A nanobody against an aldehyde-activating protein

The target is an aldehyde-activating protein from Gammaproteobacteria: MNYSSTCSCGKVAIKISLPKNIEEYEPRACDCDFCMARSLSYLSDSNGQLKVYHSSELEPFKQGSEQASFWQCSSCHDLVVVTCEIDNHTKGAINARMFEKQYNLKPAVSVSPKTLAPEEKLNRWNTVWLKVEFCD

The starting nanobody, numbered sequentially rather than by an antibody scheme, is: EVQLVESGGGLVQPGGSLRLSCTTSTSTFSRYTMGWYRQAPGKQRELVASIGRSGYTNYADSMKGRFTISRDNARNTVFLEMNNLTTEDTAVYYCNAERLSSSGRLLDYWGQGTQVTVSS

The predicted pose of the binder on its target:
């Protein structure tokens, strides 16, 4: 199943391929201070793929343990995707807010990745995150 | 290639203030997310603050309220105002510039660092 969205200003576009209906997923809300302050939650599926268009309009930043990169639109500052590099592959999770206006998403469930060791976080992300491709 | 030159470090007493500067010598500064990082002896390099192309800022929680990042695109310079310094702020401070390439690859560049020492 294929879904599309943009950031609020329209400069960054995404296409996501998911094996299930997007409304069947439970977004995951990280309980760290940064994610809670911004009400962030994420969608992913290891059998899914995310394509990010006009990626030059994204700007990176790091937070917490700095293992993952957060990508926000340089103009409207919407957080679009969080990624990490695993074995020369980009894996990531999309900000669920990218789809909240178009779909009735399930309530987010709280998760505590901060309780995992760095290697355990990478292994988990490799098993649950999307394959990500930046397209320009 | 982007070259970054930090300045403004030095010795300061606890409770004091410093302003760090980082200037590029060659390229279009306005296309980069600029950041300040620090590394104390025996510790890993950690984020202090970053500032995006439009001026949006992020701070590490421990620096919030004491440190301020800003940028002057006309002078290709990023600043870090550091107030209420403690001995725990003693470190080498590094300037960083980051962006995505057109192929989606992270491009990042680092300065040589400037020493900040907080000691009575």
């Amino acid at each position: 199943m294929n879904y599309s969205s943009t950031c609020s200003c329209g400069k960054v576009a995404i296409k996501i391929s998911l094996p299930k209906n997007i409304e069947e997923y439970e977004p995951r809300a990280c309980d760290c201070d940064f994610c809670m302050a911004r009400s962030l939650s994420y969608l992913s599926d290891s059998n899914g793929q995310l394509k990010v268009y006009h990626s030059s309009e994204l700007e990176p930043f790091k937070q917490g343990s700095e293992q993952a990169s957060f990508w926000q639109c340089s103009s409207c500052h919407d957080l679009v995707v969080v990624t990490c590099e695993i074995d020369n592959h980009t894996k990531g999770a999309i900000n669920a807010r990218m789809f909240e206006k178009q779909y009735n998403l399930k309530p987010a469930v709280s998760v505590s990745p901060k309780t995992l060791a760095p290697e355990e976080k990478l292994n988990r992300w490799n098993t649950v995150w999307l394959k990500v491709e930046f397209c320009d | 290639e982007v070259q970054l030159v930090e300045s403004g470090g030095g010795l300061v007493q606890p409770g004091g203030s410093l302003r760090l500067s980082c200037t590029t010598s060659t390229s279009t500064f306005s296309r980069y997310t600029m950041g300040w990082y620090r590394q104390a002896p025996g510790k890993q390099r950690e984020l202090v603050a970053s500032i995006g192309r439009s001026g949006y800022t992020n701070y590490a929680d421990s620096m919030k309220g004491r440190f301020t990042i800003s940028r002057d695109n006309a002078r290709n310079t990023v600043f870090l105002e550091m107030n209420n310094l403690t001995t725990e702020d003693t470190a080498v401070y590094y300037c960083n510039a980051e962006r995505l390439s057109s192929s989606g690859r992270l491009l990042d560049y680092w300065g040589q660092g400037t020493q900040v020492t907080v000691s009575s």

All structures and binding effects here are computed estimates that experiments would have to confirm.

The first candidate combines E98L, L100R and S103G in CDR3 and is predicted to outperform the starting design. E98 only grazes the target's P60, whereas leucine packs against P60, F61 and K62. R100 keeps the old leucine's contact with the target's W71 and adds packing on F134, a hydrogen bond to S55 and a salt bridge to D136. Arginine suits this spot, with a long stem for the rings and a charged tip for the acid. Position 103 makes no lasting contact either way. The mutations share the credit, and all three carry forward.

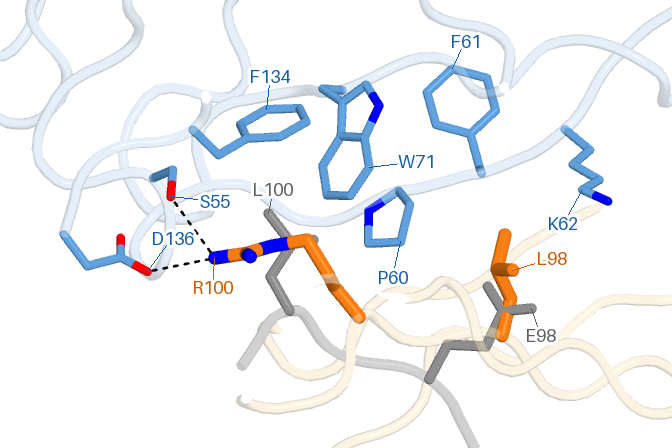
L100R and E98L near the target's P60, F61, W71 and D136, with old side chains gray, new ones orange and target residues blue. Only one of the repeated predictions is pictured each time, with dashes for its possible hydrogen bonds; the text follows the consensus of the predictions, so the two can differ.

The R53I and S54N variant, changed in CDR2, is expected to bind far worse than the best design so far. R53 hydrogen-bonds to the backbone of the target's S56, and both original residues bond to its E59. Isoleucine has no polar tip and hardly reaches E59, while asparagine merely brushes the target's S74. Losing these bonds probably explains the drop.

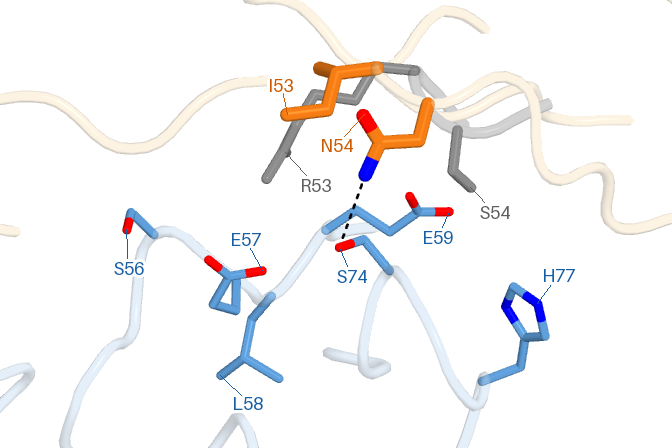
R53I and S54N beside the target's S56, E59 and S74.

According to the prediction, G52R with R53Y makes the binder much worse at holding the target. R52 gains packing on the target's E59 and F61 and a hydrogen bond to Q72. Y53 still lies against E59 but loses both hydrogen bonds that position 53 made. New contacts next door apparently do not compensate.

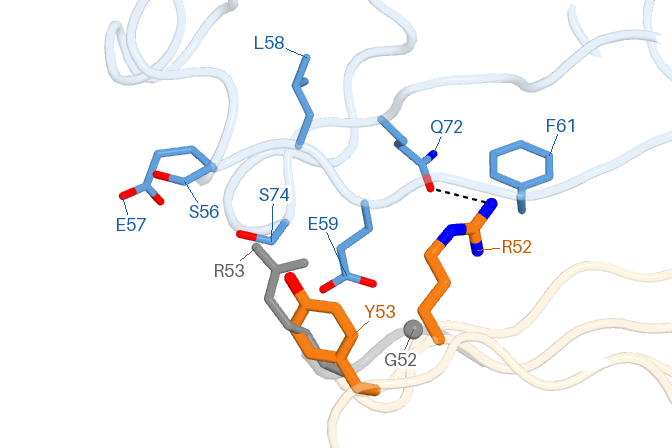
G52R and R53Y near the target's S56, E59, F61 and Q72.

N58L, in CDR2, comes out ahead of the best design so far in predicted binding. Asparagine packs on the target's F61 and hydrogen-bonds to Q72. Leucine gives up that bond but touches both F34 and F61, and the binder's S50 and Y56 also settle against F61. This aromatic patch seems to prefer a nonpolar partner, and L58 is kept.

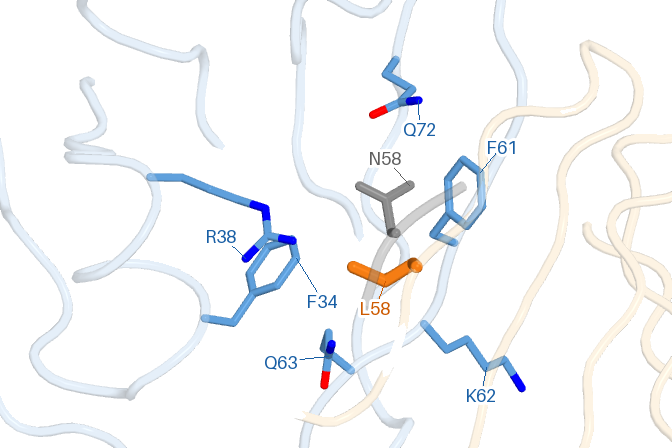
N58L among the target's F34, F61 and Q72.

The L58F and L107Q variant probably binds better still, going by the model. Phenylalanine keeps the contact with the target's F34 and trades F61 for D33 and Q63, plausibly because a ring spans more surface. Position 107, in CDR3, has no stable contact before or after, while the binder's R105 now rests on the target's E85. Neither mutation is tested alone, and both carry forward.

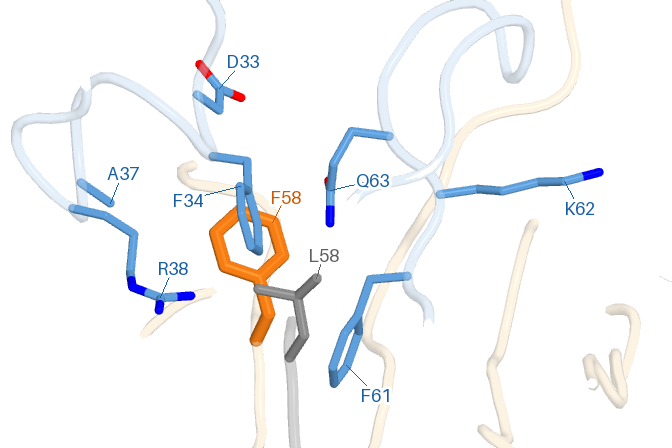
L58F with the target's D33, F34, F61 and Q63.

By the prediction, R100I with L106K leaves the binder far less able to hold the target, and no reliable pose emerges. Isoleucine cannot reproduce R100's bonds to the target's S55 and D136. L106 packs on the target's P60, K62, S69 and W71, so lysine would bring a positive charge close to K62. Either change could be responsible.

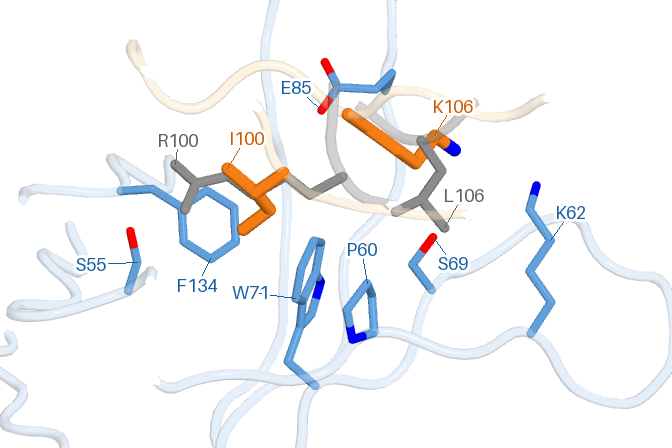
R100I and L106K near the target's S55, P60, K62 and W71.

Together, F58N and G103S, which restore two starting residues, fall far below the best design so far in modelled binding. N58 returns to the target's F61 and Q72, abandoning D33, F34 and Q63, and the binder's Y56 loses its hydrogen bond to the target's R38. S103 makes no regular contact. This fits a nonpolar preference at 58, although serine could also restrict the CDR3 loop.

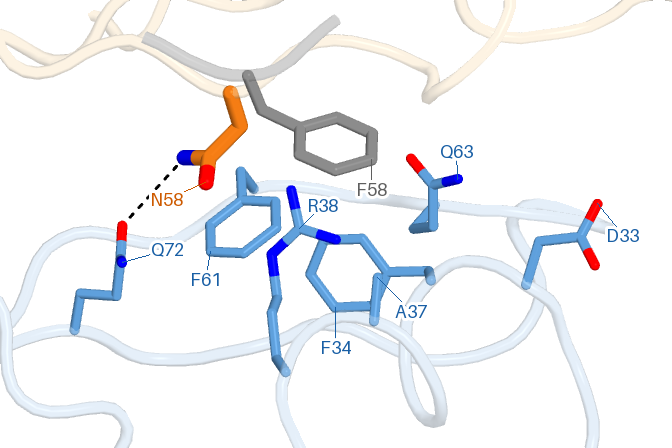
F58N beside the target's D33, F34, F61, Q63 and Q72.

The Y56L variant is expected to bind far worse, and the model cannot place it with confidence. This CDR2 tyrosine packs against the target's R38, F61, Q72 and H77 and hydrogen-bonds to R38. Leucine has neither the flat ring nor the hydroxyl, so being hydrophobic appears insufficient here.

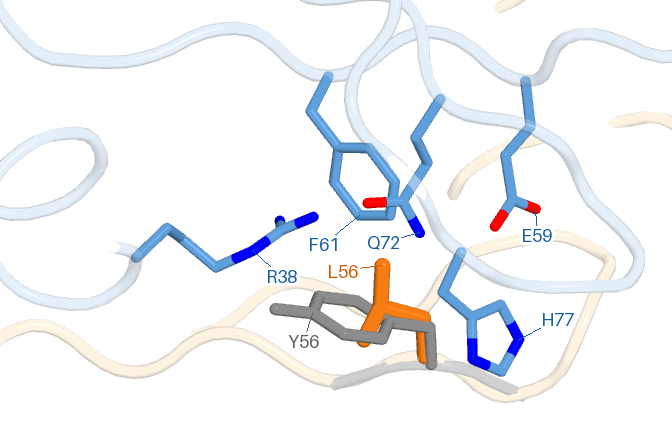
Y56L, laid onto the earlier design's pose, near the target's R38, F61, Q72 and H77.

According to the prediction, R53P with S54A greatly weakens the binder's hold, leaving no dependable pose. Proline lacks both arginine's reach toward the target's S56 and a backbone NH to donate. Alanine removes the hydroxyl through which S54 bonds to the target's E59 and H77. Again, this turn seems to need its hydrogen bonds.

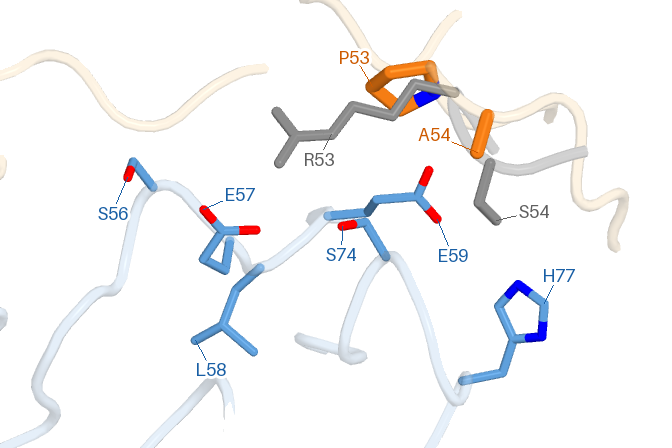
R53P and S54A near the target's S56, E59 and H77.

The candidate carrying S54Y and G103N is predicted to trail the best design so far by a wide margin, with its placement uncertain. Tyrosine retains a hydroxyl but holds it much farther out, probably too far for serine's niche among the target's E59, S74 and H77. G103 only skims the target's F134, and asparagine's share of the loss is unknown.

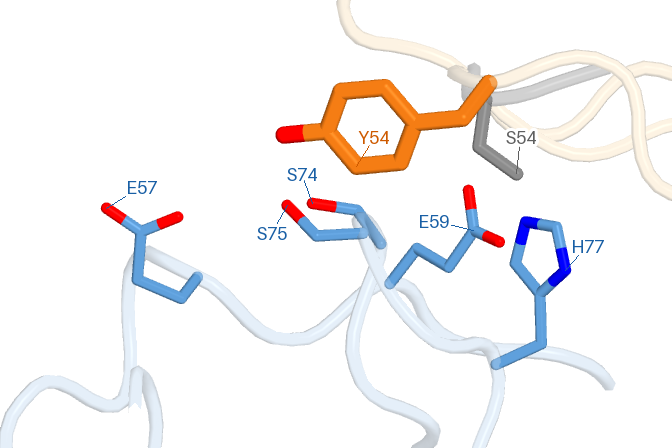
S54Y, laid onto the earlier design's pose, by the target's E59, S74 and H77.

The G52W variant is modelled as binding far worse. Glycine scarcely meets the target's E59 and F61, while tryptophan packs on E59, Q72, C73, S74 and H77. However, the pose shifts: the binder's T33 loses its bond to the target's P60 backbone, and both T33 and S50 leave F61. Added bulk seems to win local contacts by displacing others.

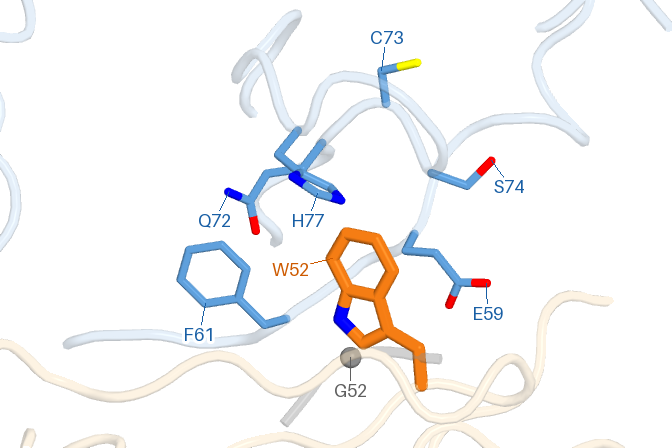
G52W among the target's E59, F61, Q72, S74 and H77.

The prediction has T33R with I51F holding the target far less well, with no trustworthy pose. T33, in CDR1, bonds to the target's P60 backbone and packs on F61, a close fit that arginine may be too long for. I51, in CDR2, has little contact with F61, so a ring there might instead disturb the nanobody's own packing. The two effects cannot be separated.

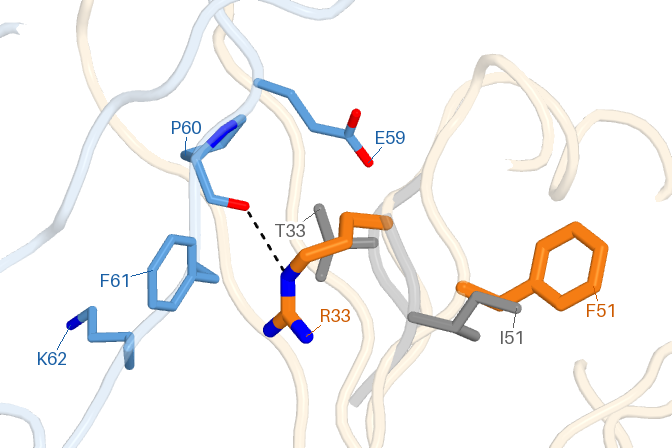
T33R and I51F near the target's P60 and F61.

G52K paired with Y56N stands far behind the best design so far in predicted binding and yields no convincing pose. Lysine could in principle pair with the target's E59, but it adds bulk where glycine has none. Asparagine is polar yet too small to match tyrosine's coverage of the target's R38, F61, Q72 and H77. Either may be costly.

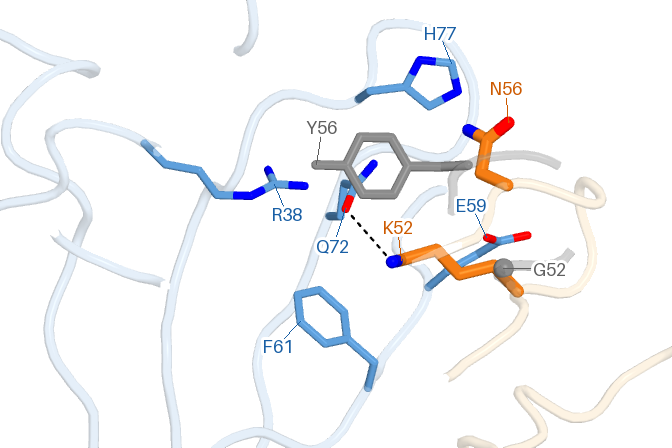
G52K and Y56N near the target's R38, E59, F61, Q72 and H77.

The R100K and R105Y variant probably binds worse, according to the model. K100 preserves the packing on the target's W71 and F134 and the salt bridge to D136, but loses the hydrogen bond to S55. Y105 lies on the target's E85 as arginine does, without the complementary charge. These modest losses may explain why the drop is plain rather than large.

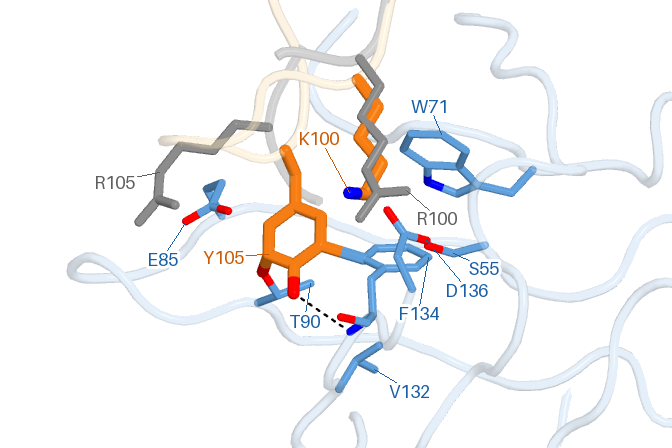
R100K and R105Y with the target's S55, W71, E85, F134 and D136.

According to the prediction, G52P makes the binder far worse at holding the target. Proline packs on the target's E59, but the binder's S54 loses its bond to the target's H77, Y56 its bond to R38, and S50 its contact with F61. Every replacement tried at 52 accompanies a large loss, suggesting that CDR2 needs glycine's small size or backbone freedom.

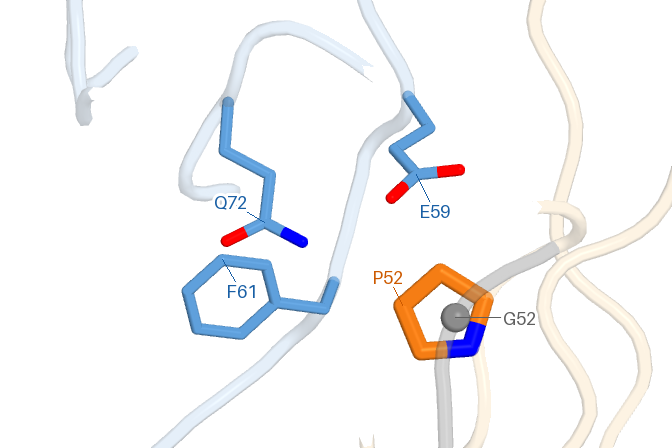
G52P beside the target's E59, F61 and Q72.

The best design overall carries E98L, L100R, S103G, N58F (by way of leucine) and L107Q. It has a confidently modelled interface and is predicted to bind far better than the start: EVQLVESGGGLVQPGGSLRLSCTTSTSTFSRYTMGWYRQAPGKQRELVASIGRSGYTFYADSMKGRFTISRDNARNTVFLEMNNLTTEDTAVYYCNALRRSSGGRLQDYWGQGTQVTVSS

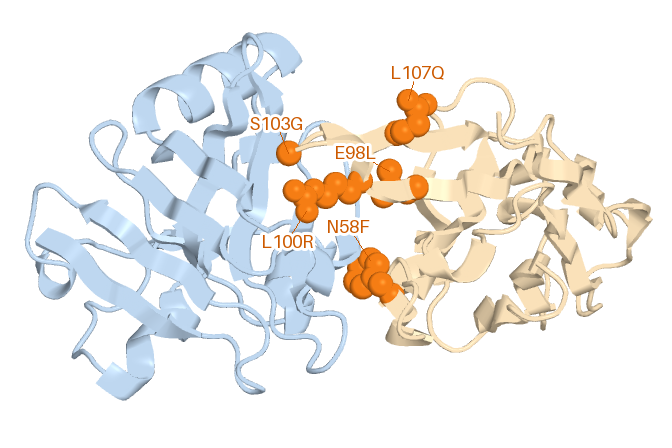
The whole final complex, with the target pale blue, the binder pale orange and side chains that differ from the start as orange spheres.

The predictions favor a binder that covers the target's P60 and F61 and secures the polar residues around them. In CDR1 and CDR2, that means T33 against P60 and F61, glycine at 52, R53 and a small S54 bonding to S56, E59 and H77, tyrosine at 56 against R38, and a nonpolar residue at 58, preferably phenylalanine, against F34. In CDR3, it means leucines at 98 and 106 around P60 and K62, and arginine at 100 to join S55, W71, F134 and D136. Salt bridges from the binder's R45 and D108 to the target's E66 and K62 are also present, though untested. Several of these preferences rest on combined mutations. The predictions disfavor replacing G52, removing the hydrogen bonds at 53 and 54, losing the ring at 56, or giving up arginine's combination of reach and charge at 100.